The target is Syntaxin-72 from the PACMAD clade of grasses, possibly a single domain of the full protein. The site is mostly helical and mixes hydrophobic and aromatic side chains with scattered charges. The starting binder is a 65-residue miniprotein with three strands and a helix. All structures and binding effects described here come from computation, and none has been measured.

Target sequence: MTVIDILTRVDAICQKYDKYDVDKLNGANVAGDDPFARLYASVDADINQCVDKAETAKQEKNRAAVVALNAEIRRTKAKLLEEDLPKLQRLAVKKVAALVPALPPLSYR

Starting binder: GANIMIIIDEDGDTWYIFVAMLFNMPDGERLPFVRRIEADSLSEGLEEADSFFDEAEEVIEEFLQ

The two are predicted to dock like this:
Amino acid sequence: MTVIDILTRVDAICQKYDKYDVDKLNGANVAGDDPFARLYASVDADINQCVDKAETAKQEKNRAAVVALNAEIRRTKAKLLEEDLPKLQRLAVKKVAALVPALPPLSYR
Amino acid sequence: GANIMIIIDEDGDTWYIFVAMLFNMPDGERLPFVRRIEADSLSEGLEEADSFFDEAEEVIEEFLQ
């Protein structure tokens, strides 16, 4: 299975559930009182900023500026992997357990 | 709608895949699904991620009923 296959699957899932666009009906308040949604939005923003920094670094001629951008990217990646992603997983398990107690945990193995 | 985030990291001989999904339900509820995958190859890890998509969709379809 390739990355292209996964991206195709992701597009299909997003399209399938686009018809449940509650945000249009209730406004775009994704990060309201939901701790998972708040952290998810913060992580998404950090990832987008890293993509922008990587693009800037490709076009940057000043070597010291390139090194600084790459150091920022590495620092953000470490924070995501070591802190944010484990927290996202814990918040997801807590929220699903509260909403649908009969559902099996999706984090085993 | 659905929001899906996939983060792939290679550390030595091991691939780590984090999958985070957030589904917006018609009643305004948002259902999250998160999984951390460890695999010996990227292809194997992506197959596990694809299986996780199936699991999450099954749960969502139950919720929509």
């Amino acid at each position: 299975m390739t990355v292209i296959d996964i991206l195709t699957r992701v597009d299909a899932i997003c399209q399938k559930y686009d018809k449940y666009d509650v945000d249009k009906l209730n406004g775009a308040n994704v990060a309201g009182d939901d701790p998972f949604a708040r952290l998810y939005a913060s992580v998404d923003a950090d990832i987008n900023q890293c993509v922008d920094k990587a693009e800037t670094a490709k076009q940057e001629k000043n070597r010291a500026a390139v090194v600084a951008l790459n150091a920022e990217i590495r620092r953000t990646k470490a924070k995501l992997l070591e802190e944010d992603l484990p927290k996202l997983q814990r918040l997801a398990v807590k929220k699903v357990a509260a909403l649908v107690p009969a559902l099996p945990p999706l984090s085993y193995r | 709608g659905a929001n899906i985030m996939i983060i792939i990291d290679e550390d030595g001989d091991t691939w780590y895949i984090f999958v985070a999904m957030l589904f917006n339900m018609p009643d305004g509820e948002r259902l999250p699904f998160v999984r951390r995958i460890e695999a010996d190859s990227l292809s194997e890890g992506l197959e596990e991620a694809d299986s996780f998509f199936d699991e999450a969709e099954e749960v969502i379809e139950e919720f929509l009923q």

At the start, the binder's strands lie against target residues that include F36, Y40 and L85. Its helix runs from the target's M1 past R9, K16 and Y17. Each variant is made from the template, the best design so far, and compared with it.

With D9W, A20I and L64M, predicted affinity increases. In the binder's second strand, A20 touches only the target's Y40, whereas isoleucine also reaches L85 and L88. Binder position 9 trades a salt bridge with the target's K77 for contact with L81, and M64 keeps the leucine's contact with the target's Y20. Greater hydrophobic burial is a plausible cause, though no single change can be credited. All three enter the template.

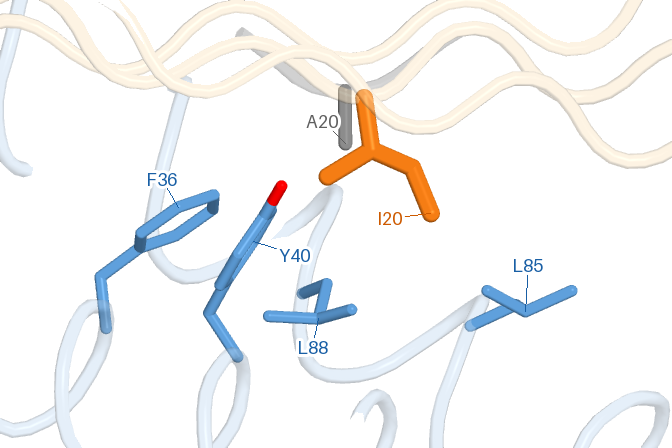
A20I beside the target's F36, Y40, L85 and L88, with the old side chain in gray, the new one in orange and target residues in blue. The close-ups each come from a single predicted structure, whose polar contacts are dashed; the description keeps to bonds found in a majority of the models.

I6W, L46P and E57K are predicted to destabilize the complex severely, and no reliable binding arrangement emerges. In the template's helix, L46 covers the target's M1, T2, V3 and I6, while E57 pairs with R9 and K16. Proline may disrupt that helix, and lysine would face like charges. The binder's own I6 only grazes the target. The template stays.

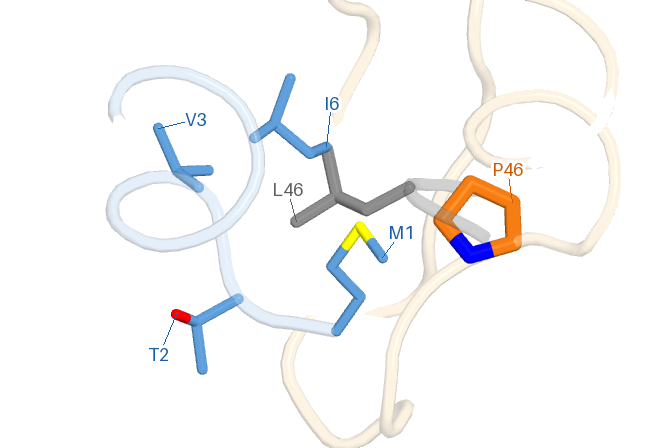
L46P with the target's M1, T2, V3 and I6.

The variant with I20L, F23M and E47H is predicted to bind worse and is set aside. The binder's L20 reaches the same target residues as isoleucine. M23, however, keeps only the target's Y17, where phenylalanine also meets I13, and H47 largely loses the glutamate's contact with the target's M1. Thinner coverage of the target's first helix may be responsible.

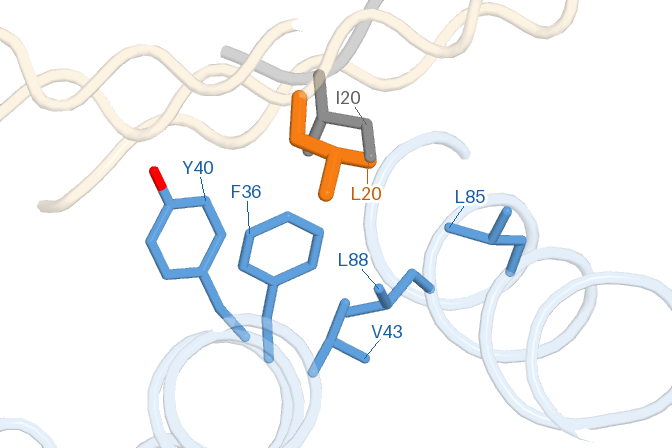
I20L among the target's F36, Y40, V43, L85 and L88.

E29L and E62D reduce predicted binding. Leucine in the binder's third strand touches the target's L99, as glutamate already does, so the added hydrophobicity brings no new partner. The shorter D62 loses a marginal contact with the target's V100. These small differences do not clearly explain the result, and neither change is kept.

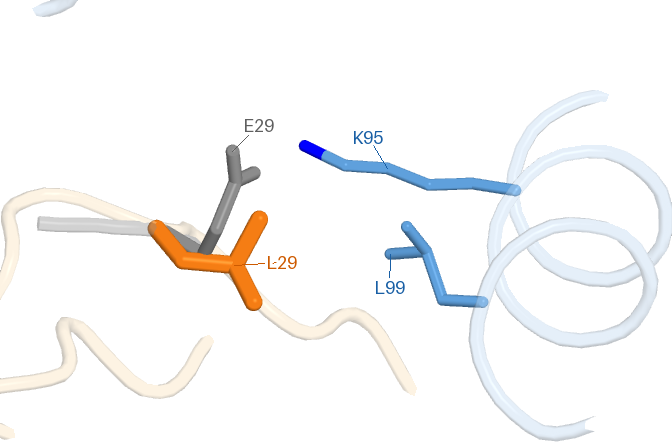
E29L near the target's K95 and L99.

For P26A, V34W and R36W, predicted affinity decreases sharply. The binder's V34 sits among the target's F36, L88, Q89 and A92, but tryptophan merely brushes Q89 and the binder shifts, suggesting that the ring does not fit. The binder's W36 finds no lasting partner, and its A26 mostly loses the proline's contact with the target's Y20. The template is retained.

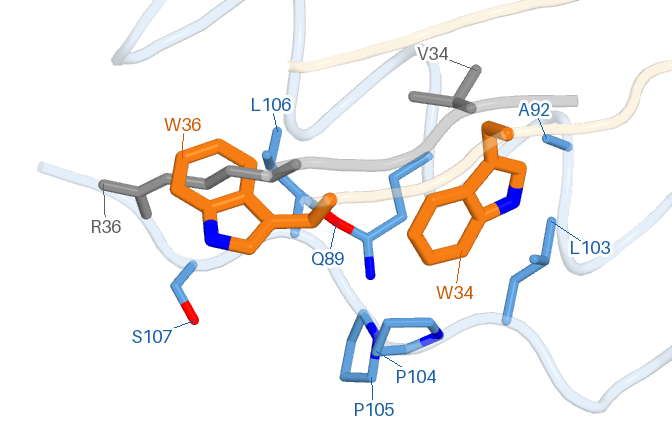
V34W and R36W with the target's Q89, A92 and residues L103 to S107.

Combining I20A with E57Y is predicted to destabilize the complex. Returning binder position 20 to alanine gives up the target's L85 and L88. On the helix, tyrosine lies against the target's K16 and Y17 and hydrogen bonds to K16, but cannot form the glutamate's salt bridges with R9 and K16. Either loss could matter, and both changes are dropped.

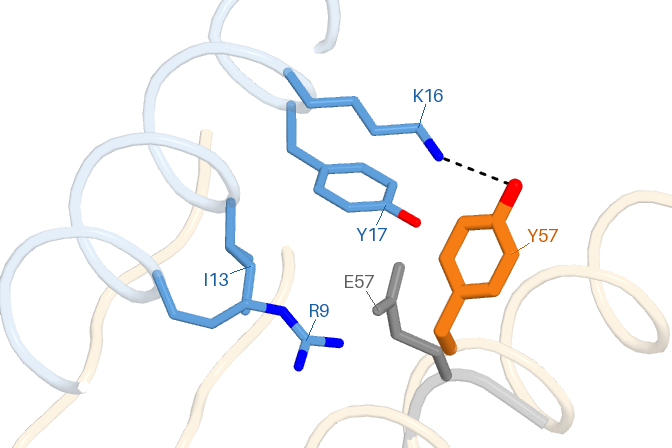
E57Y facing the target's R9, I13, K16 and Y17.

Predicted binding is reduced by R30P, F33M and S43E, so the template stands. The binder's R30 touches the target's V30 and makes a backbone hydrogen bond to K95. Proline, which suits strands poorly, loses both and touches D34 instead. The binder's E43 loses the serine's hydrogen bond to the target's M1 backbone, and M33 gives up the phenylalanine's faint contacts.

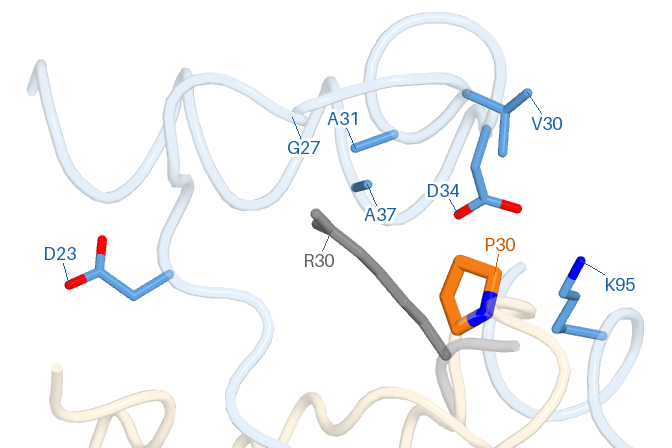
R30P with nearby target residues, including V30, D34 and K95.

E29D, D54A and E57F give a variant predicted to bind far worse. The binder's D54 and E57 form salt bridges with the target's R9, and E57 also with K16. Without them the binder shifts, placing F57 against the target's Y17 and Y20, while its D29 scarcely reaches L99. Aromatic contact seems a poor substitute for charge pairing here. Nothing is carried forward.

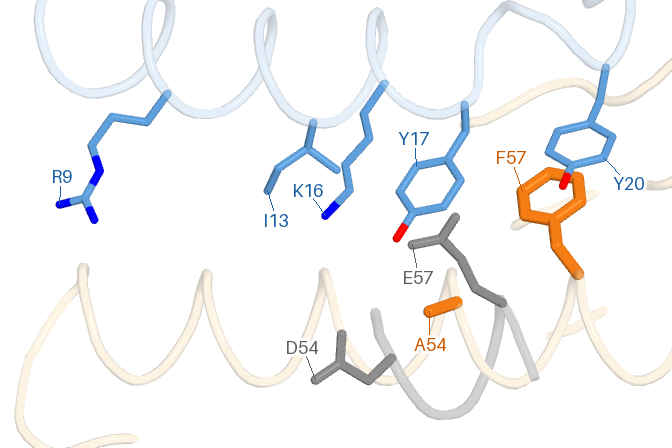
E57F and D54A with the target's R9, I13, K16, Y17 and Y20.

With R30V and S43M, predicted affinity decreases. Valine preserves the backbone hydrogen bond to the target's K95 but loses the arginine's contact with the target's V30. Methionine rests against the target's M1 without the serine's hydrogen bond. Both changes put nonpolar side chains where polar ones may be better suited, and neither is adopted.

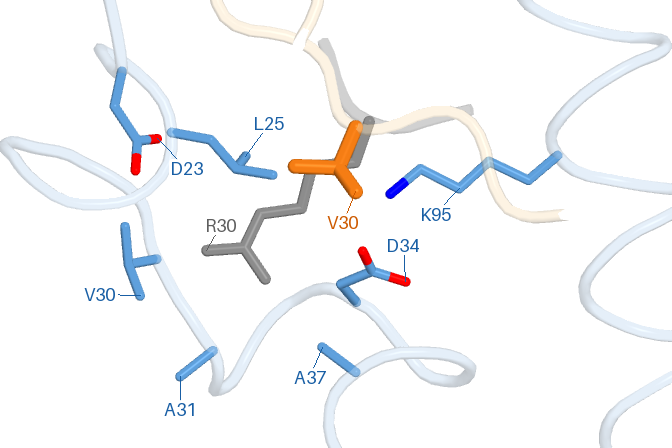
R30V near the target's V30, A31, D34 and K95.

V34A and D50N are predicted to stabilize the complex. The binder's A34 keeps the target's L88 and Q89 while releasing F36 and A92. Together with the tryptophan result, this suggests a tight space that favors a small residue. On the helix, N50 replaces a salt bridge to the target's R9 with a hydrogen bond and close contact. The binder's F18 also gains the target's L80 and L81. The pair joins the template, with the share of each unresolved.

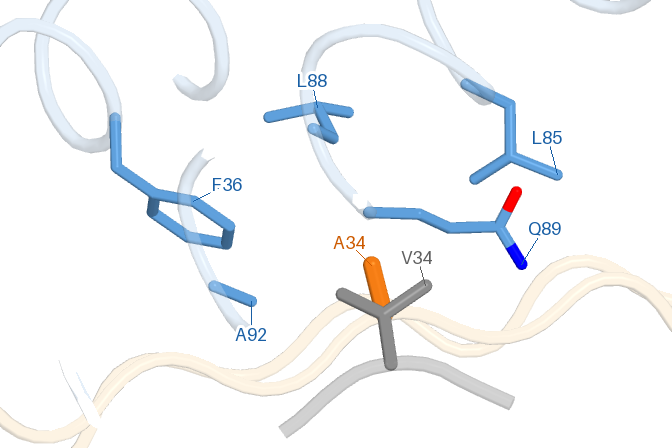
V34A beside the target's F36, L85, L88, Q89 and A92.

Predicted binding is greatly reduced with I60V, E62R and M64L, all toward the end of the binder's helix. V60 still meets the target's Y17 and L64 still meets its Y20, while position 62 moves from the target's V100 to L103. The binder's F18 loses the target's L80 and L81, but the contacts do not readily explain so large a decline. The template stays.

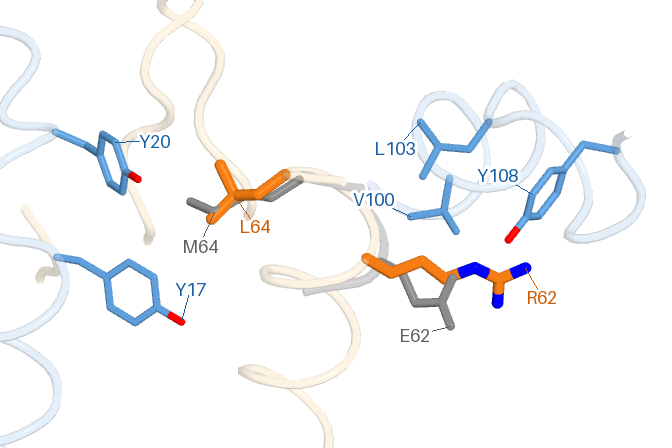
E62R and M64L with the target's Y17, Y20, V100, L103 and Y108.

The variant carrying M5F, P32V and F33V is predicted to bind far worse, with no dependable model of the complex. In the template, M5 lies along the target's Y40, V43 and D44, P32 nestles against F36, A92 and K95, and F33 touches V96. A rigid ring may not fit where flexible methionine does, and the valines could reshape the third strand. All are discarded.

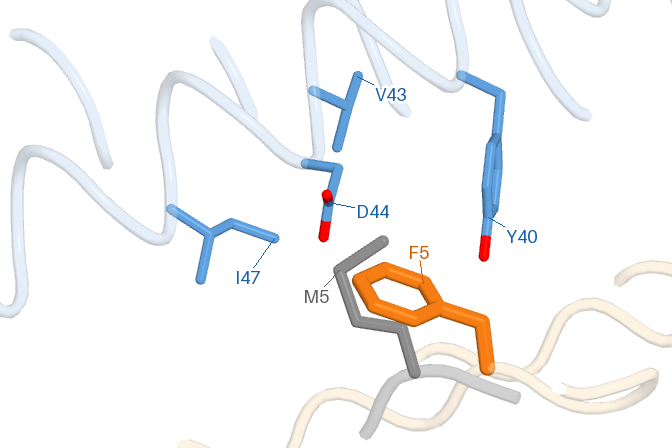
M5F with the target's Y40, V43, D44 and I47.

R30H and F33R sharply decrease predicted affinity and are not kept. In this template, R30 forms a salt bridge with the target's D34. Histidine, shorter and mostly neutral, retains only the backbone hydrogen bond to the target's K95. The binder's R33 nearly loses the target's V96, a hydrophobic partner better matched to phenylalanine. The two losses may compound.

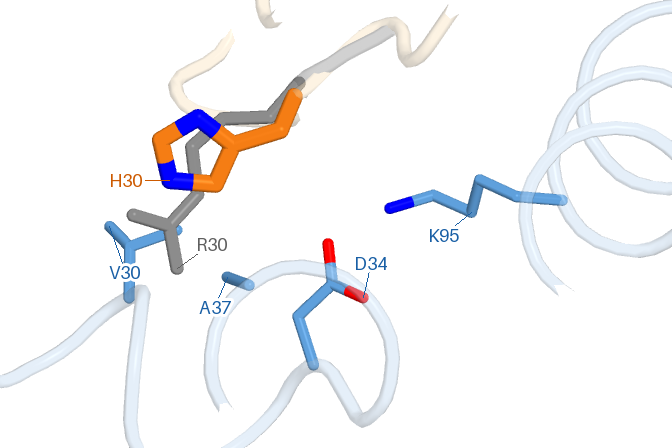
R30H near the target's V30, D34, A37 and K95.

With F18I, E62L and F63Y, predicted binding is improved. The binder's I18 keeps the target's L85 but releases L80 and L81, and its W9 gains L81. L62 only skims the target's V100 and L103, while Y63 preserves the phenylalanine's contacts with L99 and V100. Isoleucine's preference for strands and leucine's for helices might help, as the contacts offer no clear explanation. This variant becomes the template.

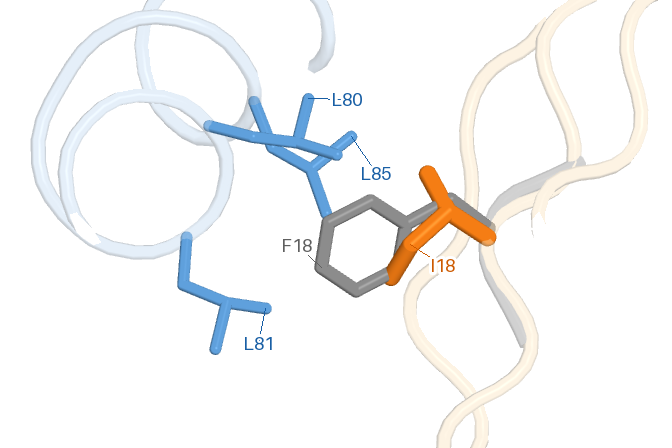
F18I beside the target's L80, L81 and L85.

R30S and S43D leave predicted binding essentially unchanged. The binder's S30 gives up the salt bridge with the target's D34 but hydrogen bonds to both D34 and K95, which may compensate. Its D43 keeps the serine's hydrogen bond to the target's M1 backbone. These polar substitutions appear tolerated together, but the template remains as it is.

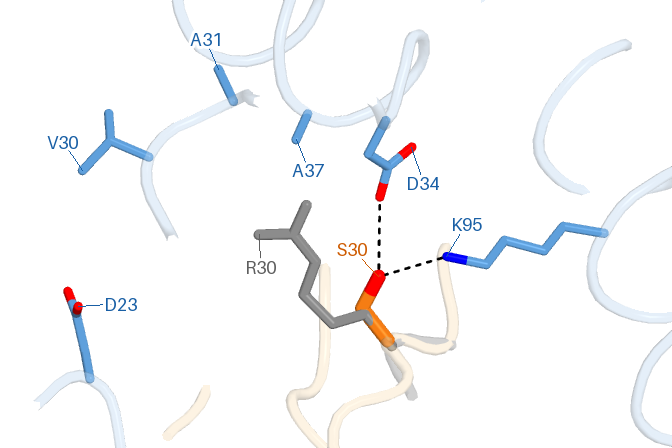
R30S with nearby target residues, including V30, D34 and K95.

Predicted affinity is also about the same with I20P, S43T and E47K. The binder's P20 keeps the target's Y40 but loses F36 and L88, and both T43 and K47 have little contact with the target's M1. The binder's I18 gains the target's L80, and its R30 regains the backbone bond to K95, possibly offsetting the losses. The isoleucine contacts at position 20 thus seem dispensable in this setting. The template is not replaced.

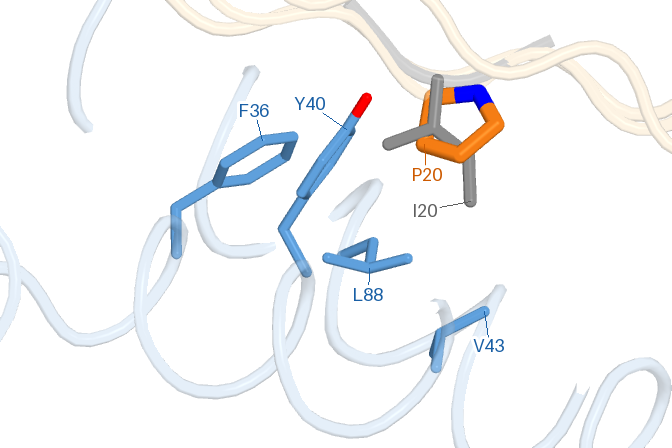
I20P among the target's F36, Y40, V43 and L88.

M5A, F23Y and R30N are predicted to destabilize the complex. Alanine keeps the target's Y40 but cannot reach V43 and D44, and the neighboring binder I4 loses its backbone hydrogen bond to Y40. The binder's Y23 retains the target's I13 and Y17. Its N30 exchanges the target's V30 and D34 for hydrogen bonds to K95. Lost contact along the first strand is a plausible cause, and the changes are dropped.

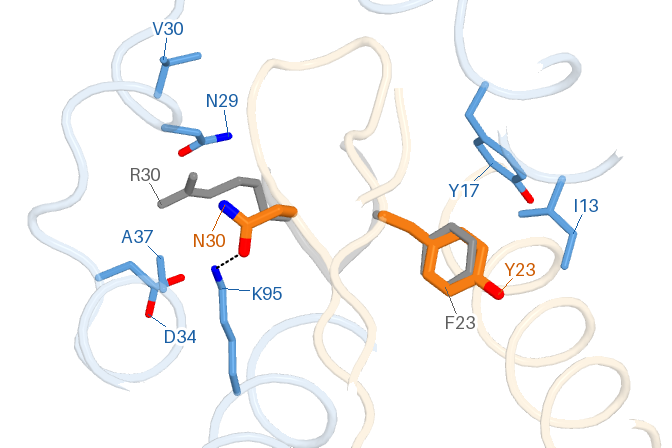
R30N and F23Y with target residues including I13, Y17, D34 and K95.

For M5V, P26W and L46V, predicted binding is strongly reduced. Like alanine, valine at binder position 5 reaches only the target's Y40. The binder's V46 loses the target's V3 and is less suited to a helix than leucine, while W26 touches the target's Y20 just as proline does. Shortening two hydrophobic side chains probably loosens the fit, and the template stands.

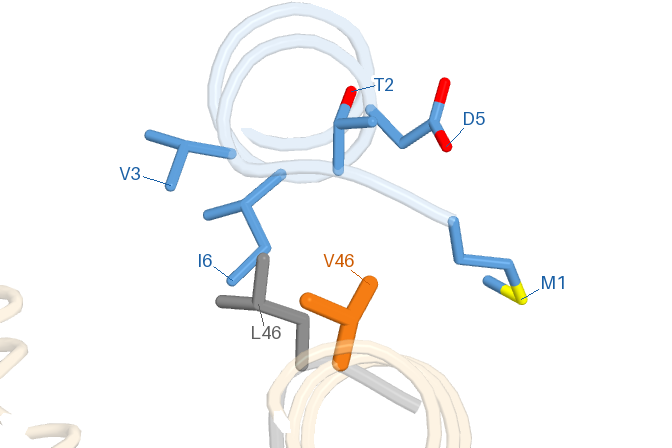
L46V with the target's M1, T2, V3, D5 and I6.

The best design carries D9W, F18I, A20I, V34A, D50N, E62L, F63Y and L64M. It is predicted to bind far better than the starting binder, and its interface is modelled with confidence.

Final binder: GANIMIIIWEDGDTWYIIVIMLFNMPDGERLPFARRIEADSLSEGLEEANSFFDEAEEVIELYMQ

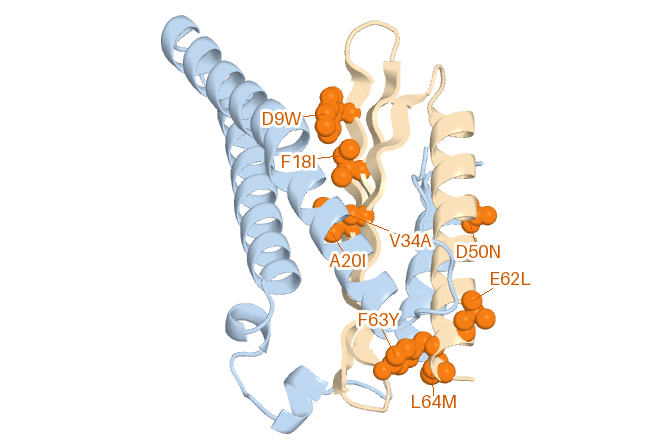
The final complex, with the target in pale blue, the binder in pale orange and side chains that differ from the start as orange spheres.

Because every variant combines changes, the preferences at single positions are inferences. The predictions favor broad hydrophobic coverage by the binder's strands: methionine at 5 along the target's Y40, V43 and D44, tryptophan at 9 against K77, L80 and L81, and phenylalanine at 23 over I13 and Y17. Isoleucines at binder positions 18 and 20 suit the patch around the target's L85 and L88, although 20 tolerates proline in one combination. In the third strand, the predictions favor retaining P32 and F33, a small residue at 34, and arginine or serine at 30 to engage the target's D34.

On the binder's helix, they favor leucine at 46 against the target's N-terminus, and asparagine at 50 with acidic residues at 54 and 57 facing the target's R9 and K16. The binder's F53 and I60 cover the neighboring hydrophobic surface throughout the successive templates, and Y63 meets the target's L99 and V100. The predictions argue against bulk at binder position 34, ringed or shortened replacements for M5, proline or valine at 46, and trading the charge of E57 for a basic or aromatic side chain.